# Reshaping a helical minibinder against a HigB family toxin

The target is a HigB family toxin from a Bacteroidota type II toxin-antitoxin system. Its binding site spans helices rich in arginine and lysine, adjoining strands and nearby loops.

Target sequence: MNVIAYRSIREFYEKHPSTKQGLRTWYTILKSQVWKKPQDAVTTFGAKRVDILKNNRLCIDVKGNHIRVILSMHYEKNTAFIKWLGWHKDYDKLGNNVHTIHEIKRRK

The starting binder, 94 residues long, met this site with its first two helices.

Starting sequence: MSPAERAKARFSRALDIVYAVGERLNYEFYRARRAGELSRRRERRLDRLFDRLDDQLMEADDVKDERPMDARRATALLIRIIRTLRRIRRVLAQ

Folding the sequences together gives this model.
């Protein structure tokens, strides 16, 4: 699928070098997928690593890094948007914002 | 700063720029696809170009992290990335 964008994971692992291999592996798996419905993400990553959220969103646990990624899915156009990426503990603090948070902060 | 450190800093800044441009073009691609403005042929061509871009960007980060960085390889790779971005822009403008 088309993933928008690799820049999001790159900016994170530039700050946290130990996460580079895990995030790039995860991104490569995601990029190779064709998902038609949320259950296809569960098939790809496993039920324990995928939370189905409101507003065509998913939260995916990146194995081995304590990282959560929020995706906004447009299945008809085979496109995924990385809306948020961060540590598991910071994800837990988002609460209901998981359904609506829509930007990763960019370096200027 | 040493000349080698300066070269790596320049390459890293150039990568930041091409990552940002690539993201902007990918949003433009999505917008055009959603709006029904692309032929199936142009969509497939853009899909392949963005796949190539992602592979080039991953290689560029690996080159940046080498000890020492191969400056000639880094420059050649940056040129290829810029060519890929220009081609994406041309296909979007058709």
């Amino acid at each position: 699928m088309n993933v928008i964008a690799y820049r999001s994971i790159r900016e994170f692992y530039e700050k946290h070098p130990s996460t580079k291999q895990g995030l790039r592996t995860w991104y490569t798996i995601l990029k190779s997928q064709v998902w038609k419905k949320p259950q296809d993400a569960v098939t790809t990553f496993g039920a324990k690593r995928v939370d189905i959220l409101k507003n065509n969103r998913l939260c995916i646990d990146v194995k081995g890094n304590h990282i959560r990624v929020i995706l906004s899915m447009h299945y008809e156009k085979n496109t995924a948007f990385i809306k948020w990426l961060g540590w598991h503990k910071d994800y837990d603090k988002l609460g209901n914002n998981v359904h609506t948070i829509h930007e990763i902060k960019r370096r200027k | 700063m040493s000349p080698a450190e300066r070269a790596k800093a320049r390459f890293s800044r150039a990568l930041d720029i091409v990552y940002a441009v690539g993201e902007r073009l990918n949003y433009e691609f999505y917008r055009a696809r959603r709006a029904g403005e692309l032929s199936r042929r142009r969509e497939r061509r853009l899909d392949r170009l963005f796949d190539r871009l992602d592979d080039q960007l991953m290689e560029a980060d690996d080159v940046k992290d080498e000890r020492p960085m191969d400056a000639r390889r880094a420059t050649a790779l940056l040129i290829r990335i810029i060519r890929t971005l220009r081609r994406i822009r041309r296909v979007l403008a058709q």

All structures and binding effects described here were computed, and none was measured. Each variant was made from the running best and compared with it.

## Contacts along helices 1 and 2

The first variant combined R34D in helix 1 with M58Y in helix 2, and predicted binding was much weaker. Binder Arg34 had rested against target His74, while binder Met58 lay against target Tyr6, Arg24 and Tyr27. A rigid ring may fit there less easily than flexible methionine, but the variant had no reliable pose to test that idea.

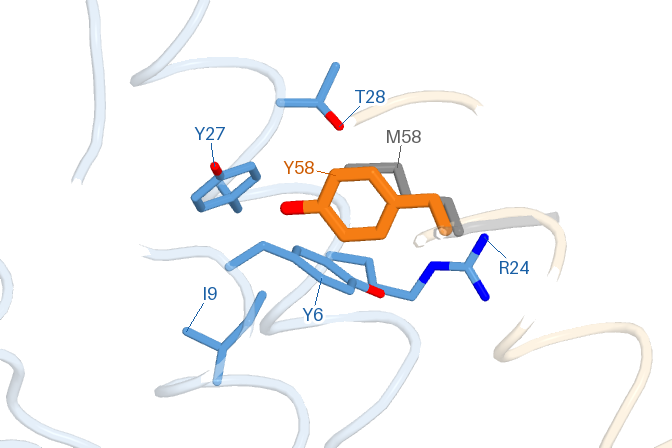
M58Y laid onto the earlier pose near target Tyr6, Arg24 and Tyr27, with the old side chain gray, the new one orange and target residues blue. Throughout, dashed lines are the polar contacts of just the one model drawn; the text counts only contacts that most of the models share.

With E23Q in helix 1 and D65Y in helix 2, predicted binding also became far weaker. Binder Glu23 had formed salt bridges with target Arg7 and Arg106, and binder Asp65 with target Lys20. Neutral replacements cannot supply that attraction, a plausible cost on so basic a surface, although the new complex could not be modelled confidently.

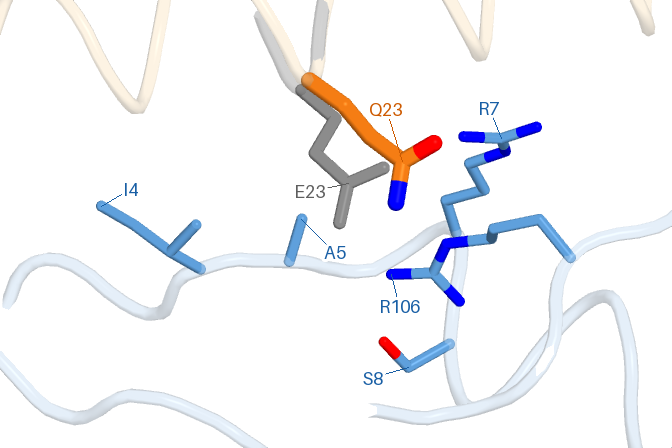
E23Q laid onto the earlier pose beside target Arg7 and Arg106.

L15T and Y30D, both in helix 1, weakened predicted binding sharply. Binder Thr15 gained a hydrogen bond to target Arg10, which leucine had only grazed. However, binder Tyr30 had covered target His74, Thr79 and Phe81 and hydrogen-bonded to the histidine, whereas aspartate reached only Phe81. Several other contacts disappeared too. A short, charged group probably makes a poor cover for this largely uncharged patch.

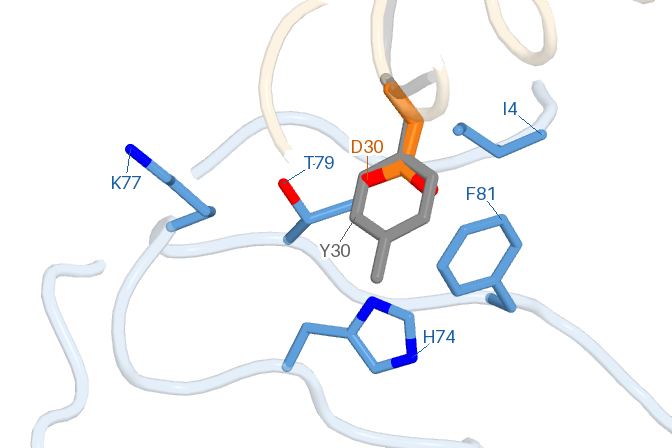
Y30D beside target His74, Thr79 and Phe81.

Next came D51N and M58N in helix 2, and much weaker predicted binding. Binder Asn51 hydrogen-bonded to target Lys31, which the aspartate had scarcely touched. Binder Asn58 kept contact with target Arg24 and hydrogen-bonded to target Tyr6, but lost methionine's packing against target Tyr6 and Tyr27. The new polar contacts may have been poor compensation for a shorter side chain.

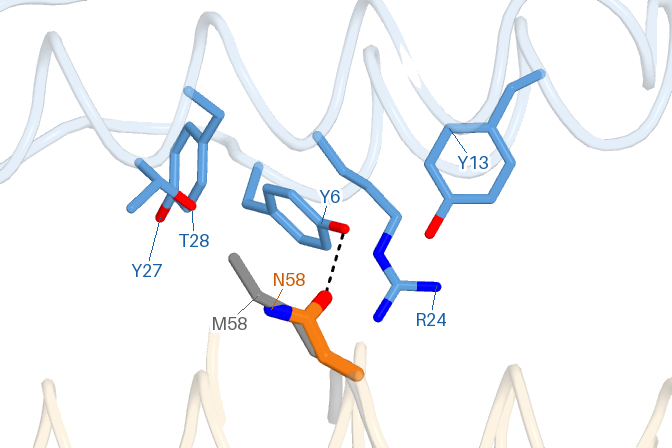
M58N among target Tyr6, Arg24 and Tyr27.

Pairing A20I with Y30F in helix 1 made predicted binding stronger. Binder Ile20 packed against target Arg7, which alanine had hardly reached; the carbon stem of arginine is a useful partner for a nonpolar side chain. Binder Phe30 gave up the hydrogen bond to target His74, but still covered His74, Thr79 and Phe81 and also touched target Lys77. The hydroxyl thus seemed dispensable, though the gain could not be assigned to either mutation alone. Both were carried forward in the new running best.

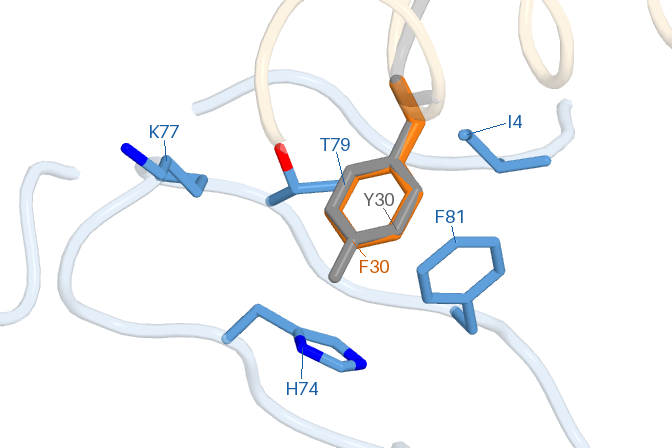
Y30F against target His74, Lys77, Thr79 and Phe81.

R34V in helix 1 and L57G in helix 2 gave stronger predicted binding again. Binder Arg34 by then only brushed target Lys77, and valine made similarly faint contact with Lys77 and His74. Binder Gly57 lost leucine's packing on target Tyr6, while binder Asp61 settled against target Arg10. These contacts did not readily explain the gain, though removing a positive charge near a lysine might have helped. This variant became the running best.

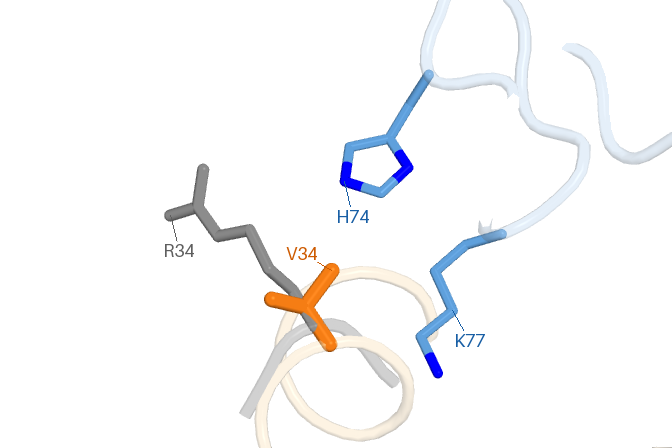
R34V near target His74 and Lys77.

## Helix 1 and the surrounding charge network

Predicted binding became far weaker with L15P and E23A, both in helix 1. Binder position 15 remained at the fringe of target Arg10, but proline tends to disrupt a helix. Binder Ala23 lost glutamate's salt bridges to target Arg7 and Arg106 and only skimmed target Ala5 and Arg106. Lost charge pairing, helix strain or both could have been responsible.

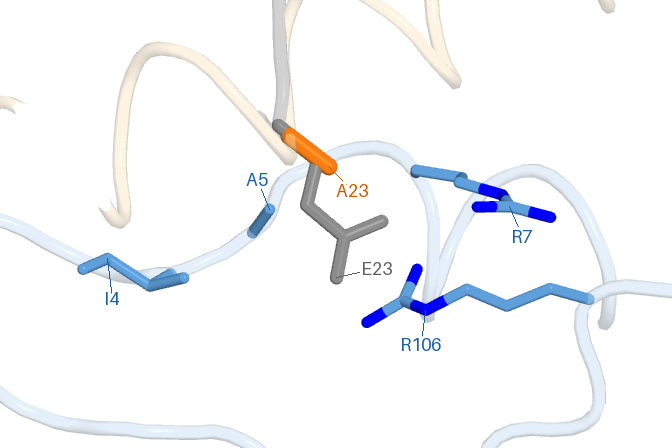
E23A beside target Ala5, Arg7 and Arg106.

A variant carrying F30S in helix 1 and K64Y in helix 2 was predicted to bind much more weakly. Serine is too small to replace binder Phe30 over target His74, Thr79 and Phe81. Tyrosine removed the charge of binder Lys64, which had paired with target Glu14 while lying close to like-charged target Arg10. No trustworthy pose emerged, so the new contacts remained unknown.

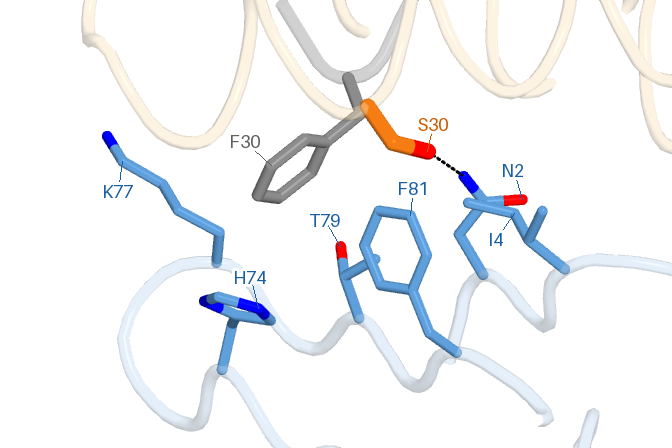
F30S near target His74, Thr79 and Phe81.

D16Q in helix 1 together with D61N in helix 2 left predicted binding far weaker. Both binder aspartates had formed salt bridges with target Arg10, and Asp16 also with target Arg107. Binder Gln16 held no lasting contact, while binder Asn61 hydrogen-bonded to target Glu14 in place of Tyr13, and the pose shifted. Amides preserve polarity but lack charge, suggesting that the attraction around Arg10 helped position the helices.

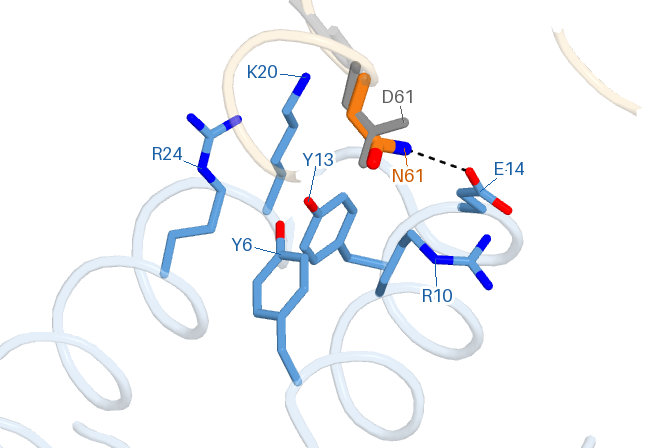
D61N near target Arg10, Tyr13 and Glu14.

For F30M and V34I in helix 1, the result was much weaker predicted binding. Binder Met30 kept target Thr79 and Phe81 and reached target Asn2 and Ile4, but left His74, which binder Ile34 now touched more fully than valine had. Binder Arg33 lost its hydrogen bond to the backbone of target Lys77. A flat ring may suit this patch better than a flexible chain, though the isoleucine could share the blame.

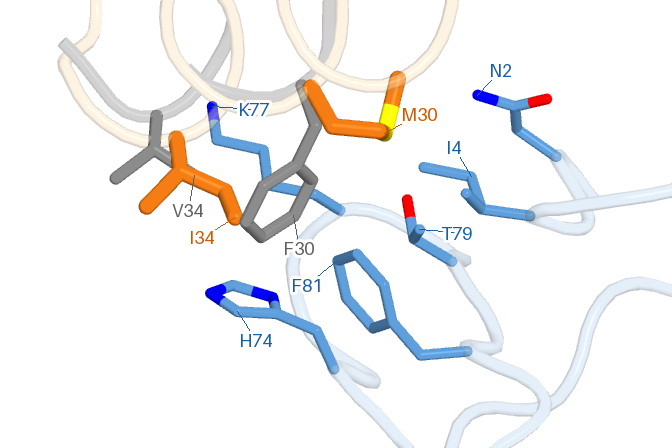
F30M and V34I beside target Ile4, His74, Thr79 and Phe81.

Y19R, also in helix 1 and again paired with V34I, weakened predicted binding greatly. Binder Tyr19 had lain across target Tyr6, Arg7 and Arg10; arginine kept only Arg10, bringing like charges together. The salt bridges from binder Asp16 to target Arg10 and binder Glu23 to target Arg106 vanished as well. Repulsion and lost packing were likely contributors, but binder Ile34, again against target His74, could not be cleared.

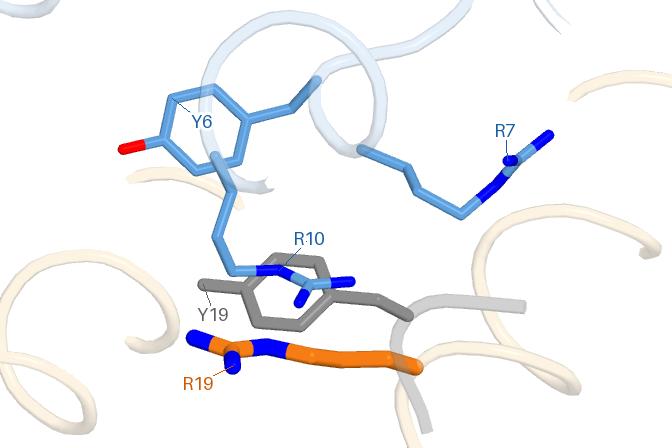
Y19R beside target Tyr6, Arg7 and Arg10.

## The strand face and the Lys20 region

Y27L in helix 1 plus D65L in helix 2 made predicted binding weaker. Binder Tyr27 had spanned target Ile4 and Phe81, while leucine reached only Ile4. Binder Leu65 packed against target Lys20 in place of a salt bridge. Both positions stayed in contact, but the loss of aromatic coverage or of charge pairing may have mattered.

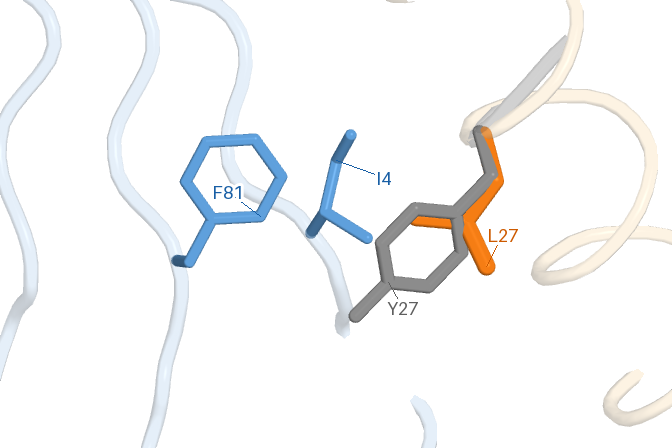
Y27L next to target Ile4 and Phe81.

Weaker predicted binding also followed V34N in helix 1 and D62E in helix 2. Binder Asn34, like valine, made little contact. Binder Asp62 had paired with both target Lys20 and Arg24, whereas glutamate kept only Arg24. Although some packing was gained elsewhere, the extra methylene may have placed the same charge less usefully.

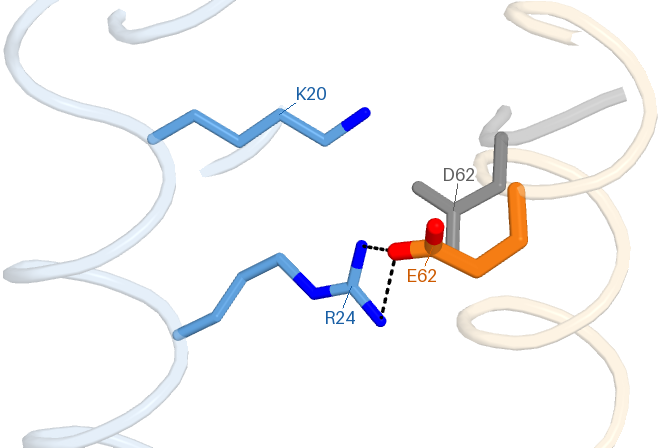
D62E near target Lys20 and Arg24.

I20M in helix 1 and D65N in helix 2 left predicted binding essentially unchanged. Binder Met20 retained target Arg7 but lost the contacts isoleucine made with target Arg107 and Lys108 in the running best. Binder Asn65 gave up the salt bridge and only grazed target Lys20. Those contacts therefore looked dispensable, at least in this combination. The running best stayed in place.

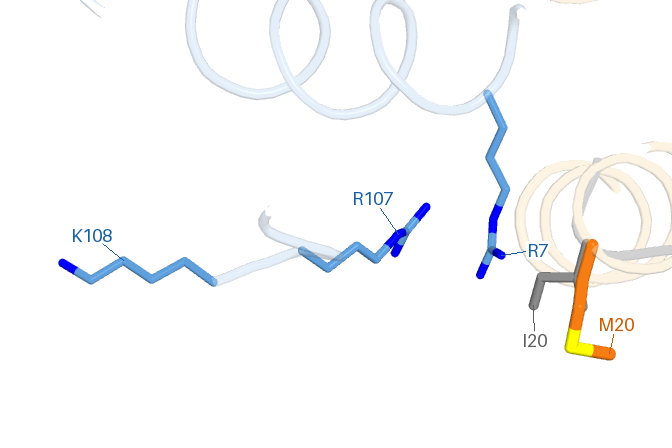
I20M near target Arg7, Arg107 and Lys108.

## Positions facing the target's helices and strands

When D16N in helix 1 accompanied D61R in helix 2, predicted binding was far weaker. Binder Asn16 had no stable partner, and the binder adopted a different pose, with its Arg61 against target Trp87. Both acids that had paired with target Arg10 were gone, and one had become positive, which plausibly disfavored the original arrangement.

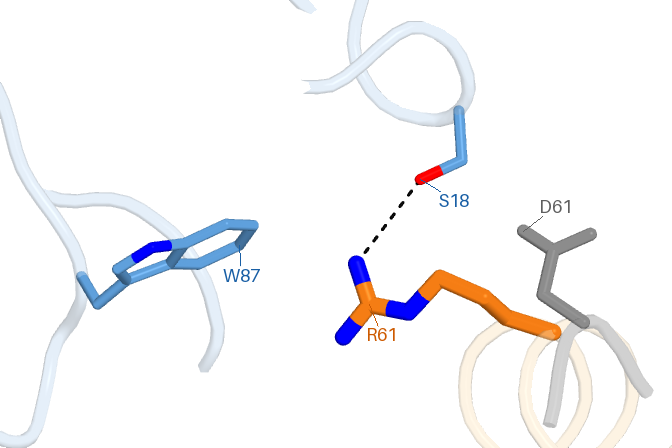
D61R near target Ser18 and Trp87, with the old binder laid onto the new pose.

Combining F30L in helix 1 with M58K in helix 2 produced much weaker predicted binding. Leucine lacks the flat face that binder Phe30 presented to target His74, Thr79 and Phe81. Lysine put a charge where binder Met58 had met target Tyr6, Arg24 and Tyr27. The pose was too uncertain to show which mutation mattered more.

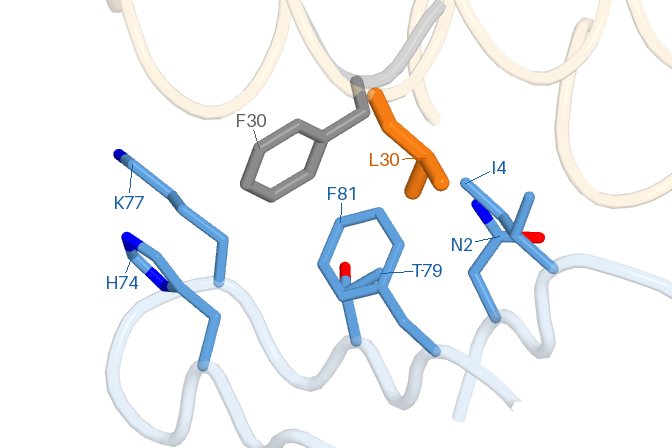
F30L laid onto the earlier pose near target His74, Thr79 and Phe81.

M58Y and D61Y, both in helix 2, likewise made predicted binding far weaker. They replaced flexible binder Met58 with a bulky ring and removed the carboxylate through which binder Asp61 engaged target Arg10 and Tyr13. Crowding and lost attraction were reasonable suspects, but there was no dependable pose to confirm either.

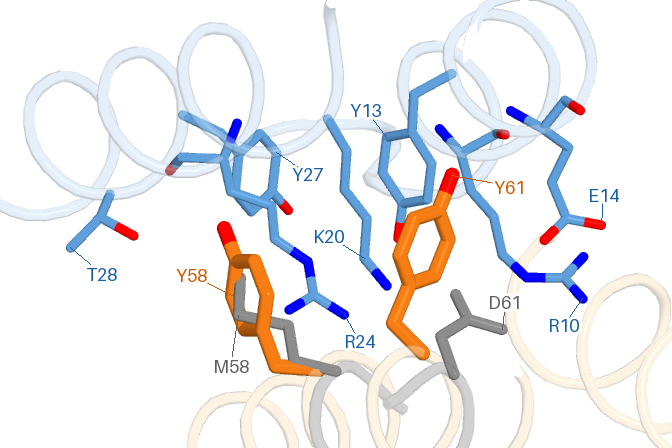
M58Y and D61Y laid onto the earlier pose near target Arg10, Tyr13, Arg24 and Tyr27.

With N26Q in helix 1 and M58R in helix 2, predicted binding stayed about the same. Binder Gln26 still packed on target Ile4, but hydrogen-bonded to the backbone of target Val3 in place of Asn2, which gained bonds from binder Arg33 and Asp47. Binder Arg58 lost target Tyr27 yet kept the packing on target Tyr6 and Arg24. Its long stem may partly mimic methionine, or the other gains may have offset a cost. Neither mutation was kept.

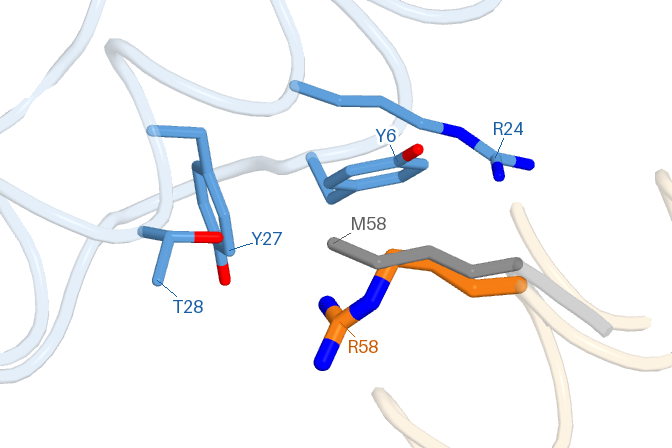
M58R among target Tyr6, Arg24 and Tyr27.

## What this target asks of a binder

The best design overall carried A20I, Y30F, R34V and L57G. It had a confidently modelled interface and stronger predicted binding than the start.

Final sequence: MSPAERAKARFSRALDIVYIVGERLNYEFFRARVAGELSRRRERRLDRLFDRLDDQGMEADDVKDERPMDARRATALLIRIIRTLRRIRRVLAQ

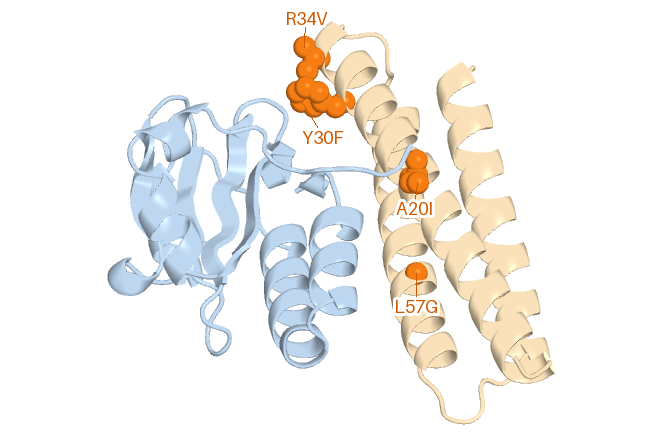
The final complex, with the target pale blue, the binder pale orange and side chains that differ from the start as orange spheres.

Because mutations came in pairs, preferences at individual positions remained inferences. Against the target's basic residues, the predictions favored binder Asp16 and Asp61 around target Arg10, binder Glu23 at target Arg7 and Arg106, and binder Asp62 at target Lys20 and Arg24. The acid at binder position 65 seemed less important.

For packing, they favored aromatic rings: binder Tyr19 across target Tyr6, Arg7 and Arg10, binder Tyr27 over target Ile4 and Phe81, and binder Phe30 over target His74, Thr79 and Phe81. Binder position 20 suited isoleucine or methionine, and position 34 valine. Position 58 suited methionine, with arginine tolerated alongside N26Q, whereas variants with tyrosine, asparagine or lysine there fared poorly.

The predictions argued against neutralizing the central acids, adding positive charge beside target Arg10, putting proline into helix 1, or trading those aromatic rings for small or aliphatic side chains.